Side-chain swaps in a minibinder against EsxB

The target is the ESAT-6-like protein EsxB from Mycobacteriaceae.

Target sequence: MAEMKTDAATLAQEAGNFERISGDLKTQIDQVESTAGSLQGQWRGAAGTAAQAAVVRFQEAANKQKQELDEISTNIRQAGVQYSRADEEQQQALSSQMGF

Starting binder sequence: ESEKEELRKKLIKALEVSEDAIDTFIESAKKLIEQSEKEGESKKQIELLKKVLSDNKAQKEYTKEAIKVLKKL

Structure prediction before any mutation:
């Protein structure tokens, strides 16, 4: 069966993809933070200090981005509720994320 | 020292995986911005998406810098 997707249905699909990919990014950021925590205080010398500083800059920027991603996710959910088909597509995307 | 080397390699790997996730995110953000502009979504929503896209490009640079410094140890 040929699938006809409206621009609104495509937007809902891309919004769902974006939310899923944002979650994956947050997971990878958390992994970096966890691994960096295991190394805290183990680096010495000027090179170790530089490495520690670079990781701290990564963490500070990542925390800001996690807040921004939460903001966008909230706005996407509000926009999705306003689309007549977005609720159905959003429910299907969530079901797929539950391990199917 | 061997334990510290293993943790350093783990951190480099985690940063590399994070960089790949950032690339995937940037591509998704561009597609969402494009569709949002086509559908006439609010300017405020599109502006937030563009800000997040820009900040993620900066995050990629911080990630690359951290990898470079760690590989020099």
């Amino acid at each position: 069966m040929a699938e006809m997707k409206t621009d609104a249905a495509t937007l809902a699909q891309e919004a769902g993809n974006f939310e899923r990919i944002s979650g994956d990014l947050k997971t990878q950021i958390d992994q970096v933070e966890s691994t960096a925590g295991s190394l805290q205080g183990q680096w010495r010398g000027a090179a170790g200090t530089a490495a520690q500083a670079a990781v701290v800059r990564f963490q500070e920027a990542a925390n800001k981005q996690k807040q921004e991603l939460d903001e966008i996710s909230t706005n996407i959910r509000q926009a999705g509720v306003q689309y007549s088909r977005a609720d159905e597509e959003q429910q299907q995307a969530l079901s797929s994320q539950m391990g199917f | 020292e061997s334990e510290k080397e293993e943790l350093r390699k783990k951190l480099i790997k985690a940063l590399e995986v994070s960089e790949d996730a950032i690339d995937t995110f940037i591509e998704s953000a561009k597609k969402l911005i494009e569709q949002s502009e086509k559908e006439g979504e609010s300017k405020k929503q599109i502006e937030l998406l563009k800000k997040v896209l820009s900040d993620n490009k900066a995050q990629k640079e911080y990630t690359k810098e951290a990898i470079k410094v760690l590989k020099k140890l």

All structures and outcomes here are model predictions, so experiments might show different effects.

The first variant is L7→V + F25→K + L32→Y + E41→R. In the starting binder, L7 touches target L39, F25 sits among target F18, I21, S22, L25 and L69, L32 meets target E14, A15 and F18, and E41 touches target L11 and hydrogen-bonds to target Y83. Scored against the starting design, its predicted binding is judged far worse. V7 keeps its contact and R41 forms a salt bridge with target E14, but K25 retains only target I21 and L69, and Y32 also leaves target F18. Putting a charge into a largely hydrophobic patch is a likely cost, although the swaps cannot be separated.

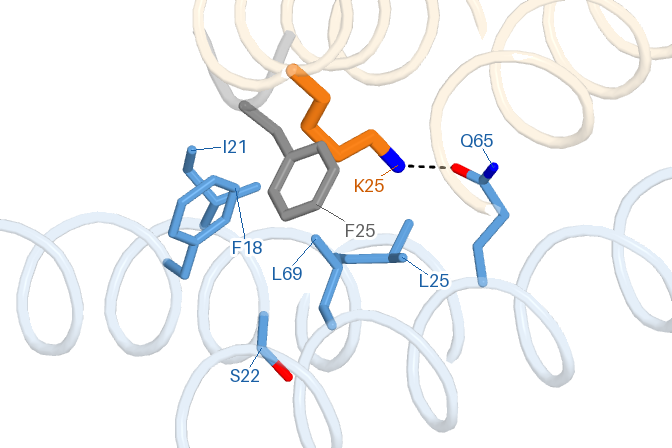
Binder F25→K near target F18, I21, L25 and L69, with the old side chain gray, the new one orange and target residues blue. Only one of the repeated predictions is pictured each time, with dashes for its possible hydrogen bonds; a bond that most other predictions lack is treated as absent in the text.

S36→A changes a binder serine that only grazes target L11. With this swap, the modelled complex holds about as well as before. Alanine is just as peripheral, suggesting that the hydroxyl adds little. The starting design stays in place.

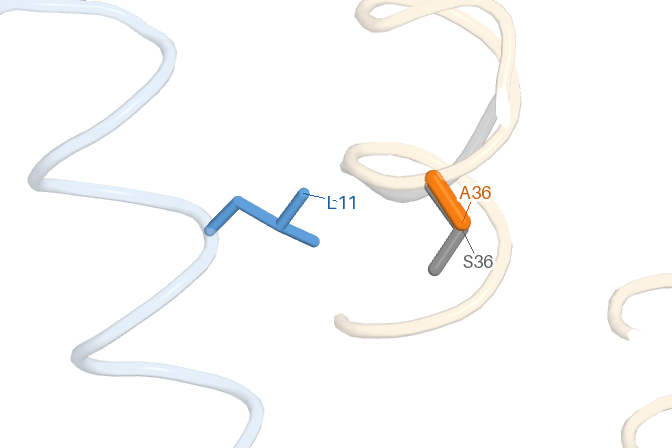
Binder S36→A beside target L11.

T63→F replaces a threonine in the binder's second helix that rests against target F58. The variant's predicted binding underperforms the starting design. F63 still meets target F58 but finds no additional partner, and binder Q59 loses its hydrogen bond to that residue's backbone. The ring may be too bulky to fit without disturbing its neighbors.

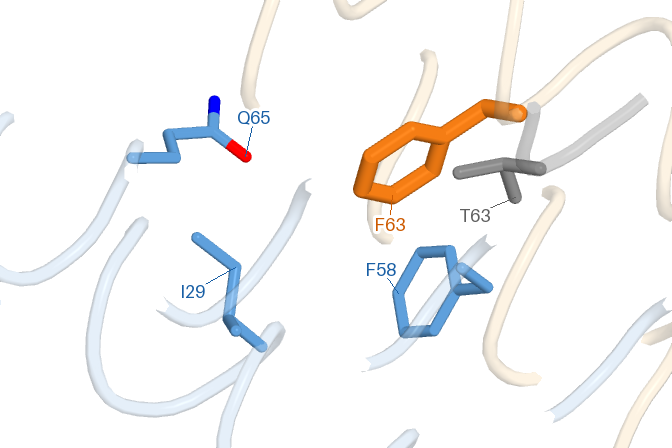
Binder T63→F with target I29, F58 and Q65.

The next variant is L11→Y + S28→V + L48→S + Q59→V. Binder L11 lies against target T35, A36 and L39, S28 against target I21, and L48 against target I72, while Q59 hydrogen-bonds to target Q65 and the backbone of target F58 and A62. Its computed binding is judged far worse than that of the starting design. The binder cannot be placed reliably on the target, so there are no new contacts to interpret. Crowding at position 11, lost hydrophobic surface at 48 and lost hydrogen bonding at 59 are all plausible causes.

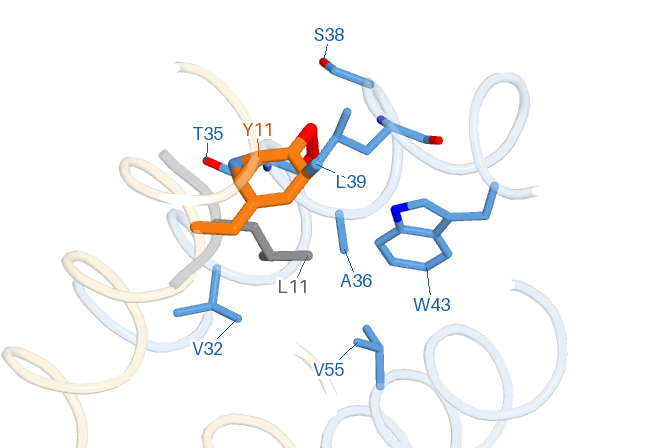
Binder L11→Y with target residues including T35, A36, L39 and W43.

In K4→T + L15→I + S18→N + D55→Y, binder K4 originally touches target W43, L15 bridges target V32 and F58, S18 sits loosely near those same residues, and D55 lies close to the like-charged target E68. Owing to these swaps, the complex is predicted to weaken, and they are dropped. T4 hydrogen-bonds to target Q42, N18 meets target Q28, V32 and F58, and Y55 leans on target E68. However, I15 no longer reaches target F58, and binder Q59 loses its hydrogen bonds to the target backbone. A poorer fit around that target ring could explain the decline.

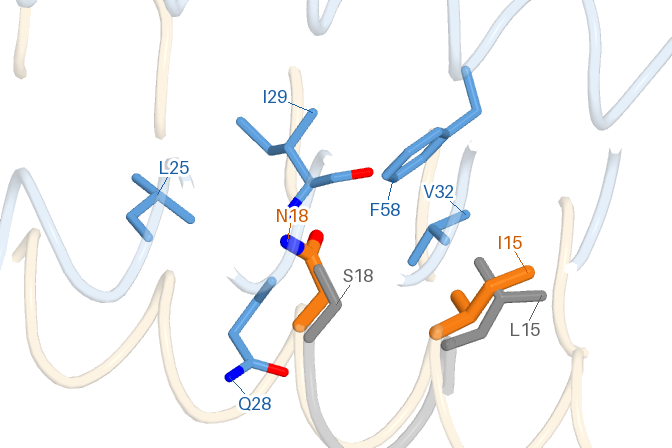
Binder S18→N and L15→I with target L25, Q28, I29, V32 and F58.

L7→K + V17→I + E41→S + Q45→Y alters both binder helices and the loop between them. L7 touches target L39, V17 touches target Q28, E41 contacts target L11 and Y83, and Q45 hydrogen-bonds to target N75. The variant's predicted binding outperforms the starting design, and it becomes the best design so far. K7 and I17 keep the same partners, S41 makes little contact, and Y45 lies across target N75 and I76. The broader surface of tyrosine may help, but no swap can be credited individually.

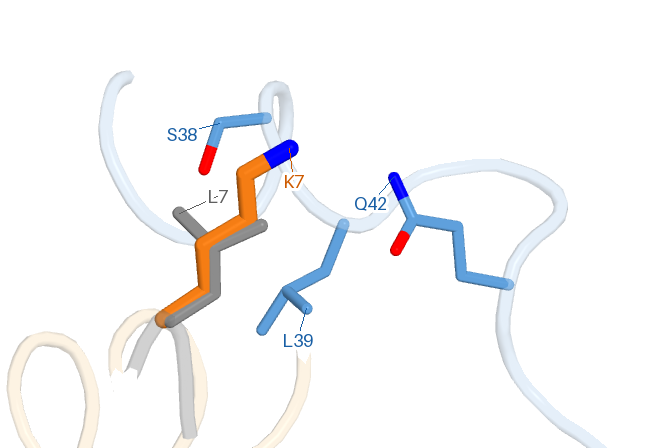
Binder L7→K with target S38, L39 and Q42.

On this new background comes L11→V + F25→Q + K31→D + D55→W. Binder L11 touches target T35, A36, L39 and W43, F25 fills the patch between target F18 and L69, K31 meets target E14, and D55 forms a salt bridge with target K64. Against the best design so far, predicted binding is judged far worse. W55 spreads over target Q65, E68, L69 and I72 but gives up the salt bridge. V11 loses target A36, Q25 keeps only target I21, and D31 has no stable partner. Reduced hydrophobic coverage by the first helix probably contributes.

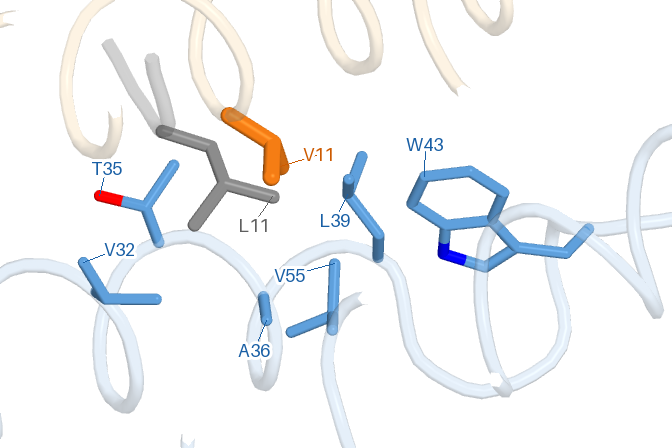
Binder L11→V with target V32, T35, A36, L39, W43 and V55.

A21→E introduces an acid where the binder's alanine touches target L25 and Q28. The complex is predicted to remain about as stable as before, and the swap is not kept. E21 gives up those contacts and approaches target D24, another acid. The contacts do not explain why this is tolerated.

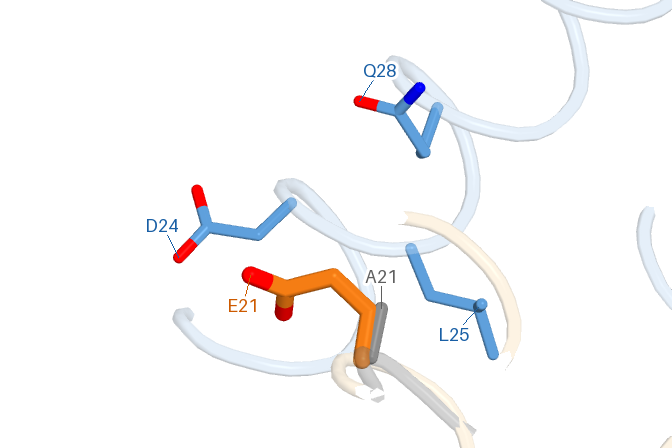
Binder A21→E with target D24, L25 and Q28.

L32→Y + L49→E replaces the binder leucines flanking target F18, of which L32 also touches target E14 and A15, and L49 target I72. The variant's modelled binding parallels the best design so far, which is retained. E49 largely withdraws from the target, while Y32 keeps the leucine's partners and adds target L11 and I76. A gain may offset a loss here. The result also suggests that Y32 alone does not account for the first variant's decline.

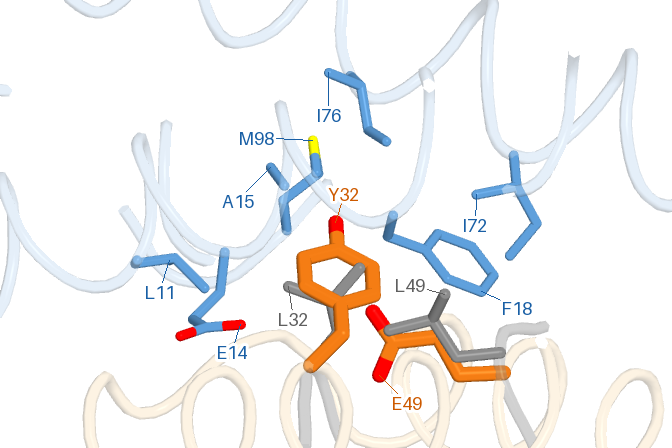
Binder L32→Y and L49→E with target residues including L11, F18, I72 and I76.

L32→Q + L48→F again changes binder L32, next to target E14, A15 and F18, along with L48, which lies on target E71, I72 and N75. Its predicted binding is judged better, making it the best design so far. Q32 stays against target A15 and F18, F48 keeps the leucine's partners, and binder F25 now also reaches target I72. The larger ring may cover this part of the target helix more fully, although either swap could be responsible.

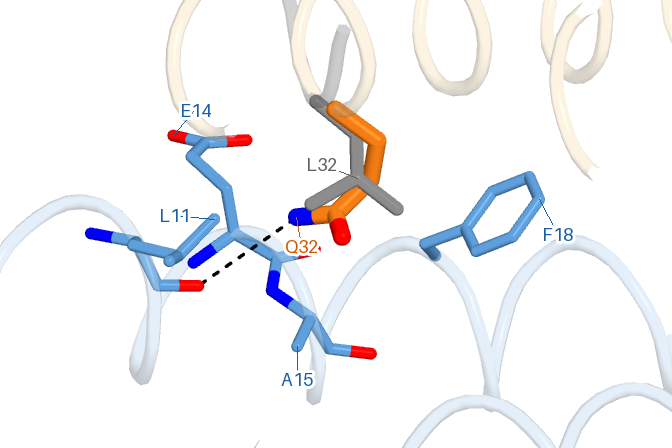
Binder L32→Q with target L11, E14, A15 and F18.

L15→I + F25→L exchanges hydrophobic residues for other hydrophobic residues. Binder L15 touches target V32 and F58, and F25 reaches target F18, I21, S22, L25, L69 and I72. Owing to this pair, the modelled complex weakens greatly, and neither swap is kept. I15 again misses target F58, and L25 in the binder falls short of target L25, L69 and I72. Hydrophobicity alone appears insufficient: the original side chains span the two target helices, whereas each replacement contacts only the first.

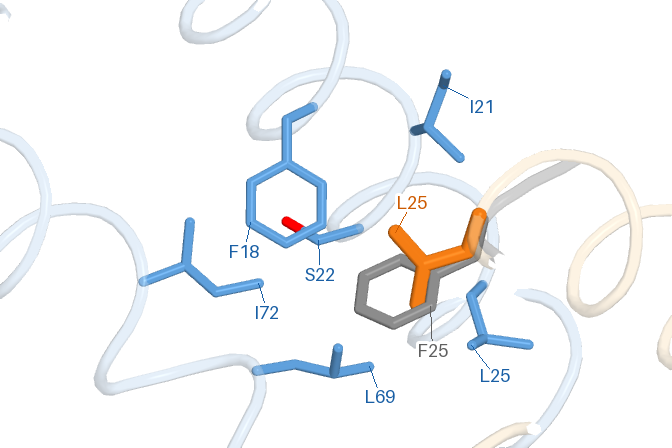
Binder F25→L with target F18, I21, S22, L25, L69 and I72.

Y62→F + V69→L changes binder residues that rest on target R57 and A61 and on target A50 and A51, respectively. The variant's predicted binding is on a par with the best design so far, which stands. Both replacements keep the same partners, so the tyrosine hydroxyl seems dispensable, and the small target alanines seem to accept a larger neighbor without rewarding it.

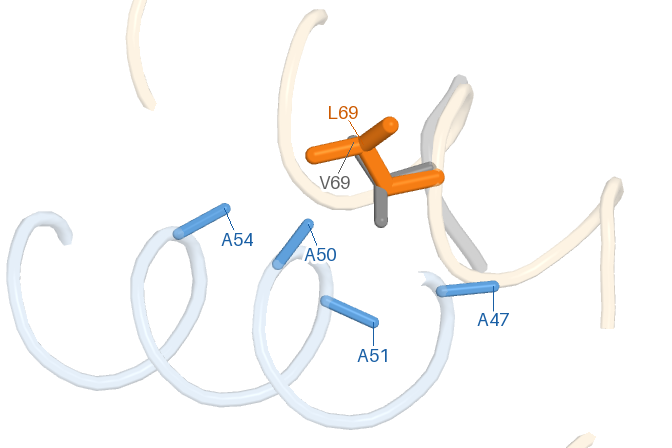
Binder V69→L with target A47, A50, A51 and A54.

L15→Q + Q59→M swaps a nonpolar residue for a polar one and the reverse. Binder L15 touches target V32 and F58, while Q59 hydrogen-bonds to target Q65 and the backbone of target F58. Computed binding is judged worse than that of the best design so far. M59 extends to target L25, I29 and A62 but cannot make the glutamine's hydrogen bonds, and Q15 loses target F58. The added nonpolar contact evidently does not compensate, though the cost could arise at either position.

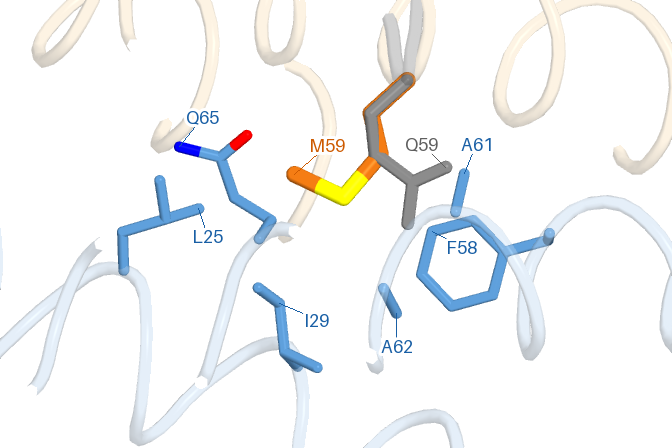
Binder Q59→M with target L25, I29, F58, A61, A62 and Q65.

In S18→V + S28→R + K51→I + L73→M, the binder's serines start with only slight contact, S18 near target V32 and F58 and S28 near target F18 and I21. K51 forms a salt bridge with target E68, and L73 touches target W43, A47 and A51. With these swaps, the predicted complex holds much as before, and they are set aside. V18 settles against target Q28, I29, V32 and F58, and R28 against target F18 and I21, while I51 loses the salt bridge and M73 loses target A51. These effects may cancel.

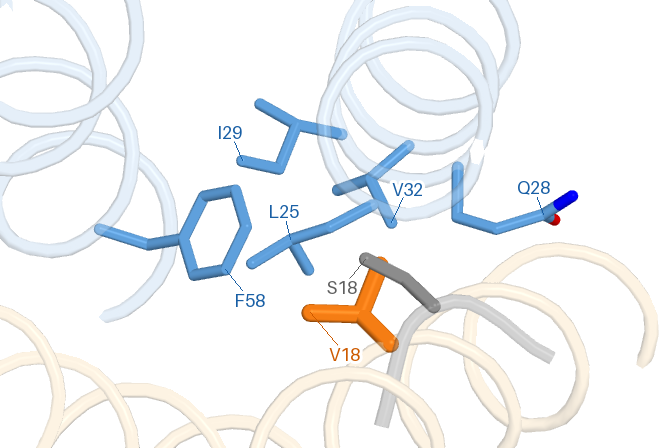
Binder S18→V with target L25, Q28, I29, V32 and F58.

K4→F replaces a binder lysine that, in the best design so far, lies near the like-charged target R44. The variant's predicted binding outperforms that design, and F4 is carried forward. The ring nestles against target L39, Q42 and W43. Since this is a single swap, the gain belongs to position 4, probably through both covering hydrophobic surface and removing charge repulsion.

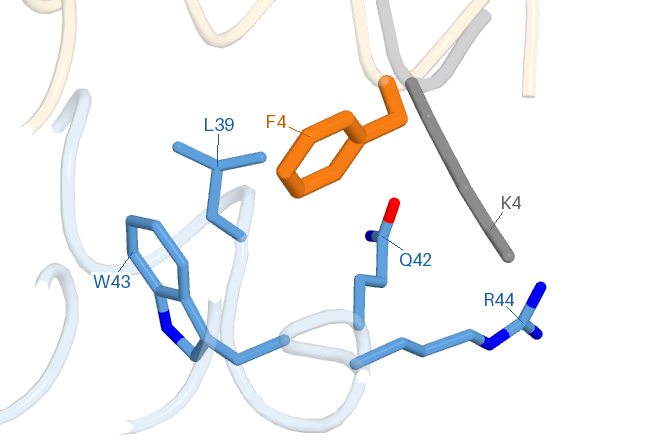
Binder K4→F with target L39, Q42, W43 and R44.

N56→A removes a binder amide that hydrogen-bonds to target Q65. Scored against the best design so far, its modelled binding is judged equivalent, and N56 stays. A56 hardly reaches the target. Binder Q59 also loses its hydrogen bond to target Q65 but gains one to the backbone of target A62, suggesting that this polar network can rearrange at little cost.

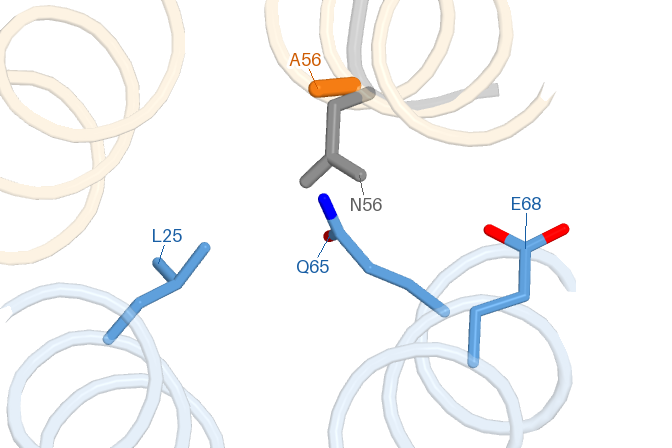
Binder N56→A with target L25, Q65 and E68.

E39→D shortens a binder acid that touches target L11 and lies near target D7. The complex is predicted to be about as stable with this swap, which is not adopted. D39 trades its contact with target L11 for one with target D7. The like charges remain close, which may be why little changes.

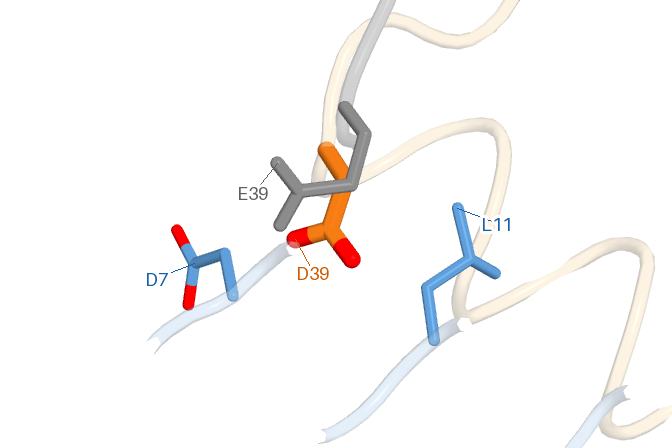
Binder E39→D with target D7 and L11.

K7→L + L73→I restores the binder's original leucine at position 7. K7 touches target S38 and L39 and hydrogen-bonds to the S38 backbone, while L73 meets target W43, A47 and A51. The variant's predicted binding parallels the best design so far, which is unchanged. L7 keeps both partners without the hydrogen bond, and I73 loses target W43. Lysine's hydrocarbon stem and leucine appear to serve similarly, so K7 is unlikely to explain the earlier gain on its own.

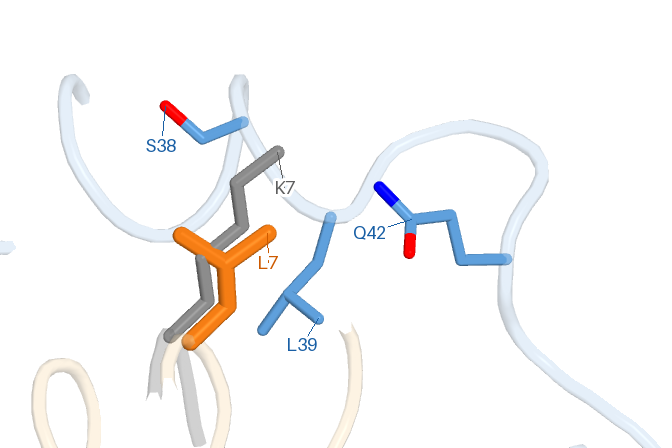
Binder K7→L with target S38, L39 and Q42.

In E1→I + S18→A + F48→Y + D55→N, binder E1 has no stable partner, S18 sits loosely near target V32, F48 covers target E71, I72 and N75, and D55 pairs with target K64 while lying near target E68. Predicted binding is judged equivalent to that of the best design so far. I1 and A18 contribute little contact. Y48 stays on target I72 and N75 and hydrogen-bonds to the backbone of target E68, while N55 hydrogen-bonds to that same glutamate. Losing both an attraction and a repulsion at position 55 may leave the balance unchanged.

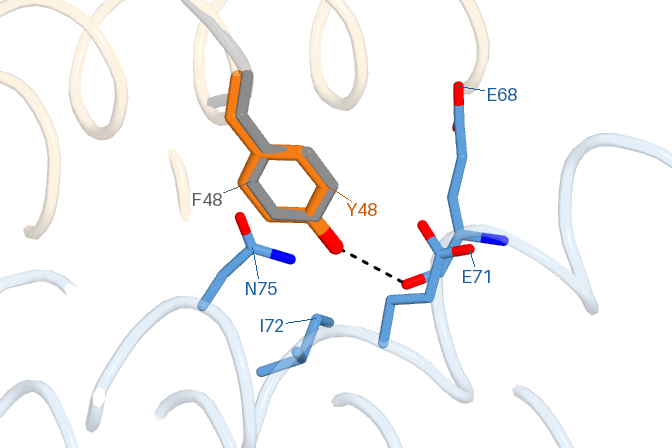
Binder F48→Y with target E68, E71, I72 and N75.

The best design overall is the variant that introduces F4, and it carries K4→F + L7→K + V17→I + L32→Q + E41→S + Q45→Y + L48→F. Its interface is modelled with confidence, and its predicted binding is far better than that of the starting design.

Final binder sequence: ESEFEEKRKKLIKALEISEDAIDTFIESAKKQIEQSEKEGSSKKYIEFLKKVLSDNKAQKEYTKEAIKVLKKL

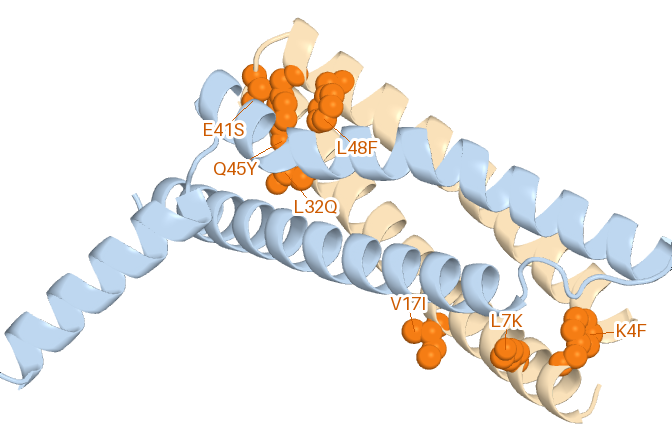
The final complex, with the target pale blue, the binder pale orange and side chains that differ from the start shown as orange spheres.

For this target, the predictions favor a binder that covers the hydrophobic strip along both target helices with well-fitted side chains. Its core appears to be binder F25, spanning target F18, I21, L25, L69 and I72, together with binder L15 against target V32 and F58 and binder L11 against target T35, A36 and L39. Binder Q59 adds hydrogen bonds near target F58 and Q65. Every variant that changes one of these positions fares worse, though always with other swaps present. Aromatic rings are favored toward the ends of the interface, most clearly binder F4 against target L39 and W43, and less certainly binder Y45 and F48 along target I72 to I76.

The predictions disfavor a smaller or polar residue at binder position 25, a replacement at 15 that cannot reach target F58, and a bulky ring at 63. Lysine at position 4, near target R44, does less well than phenylalanine. Binder positions 7, 21, 32, 36, 39, 56, 62, 69 and 73 accept at least some substitution, and extra contacts or hydrogen bonds do not by themselves ensure stronger predicted binding.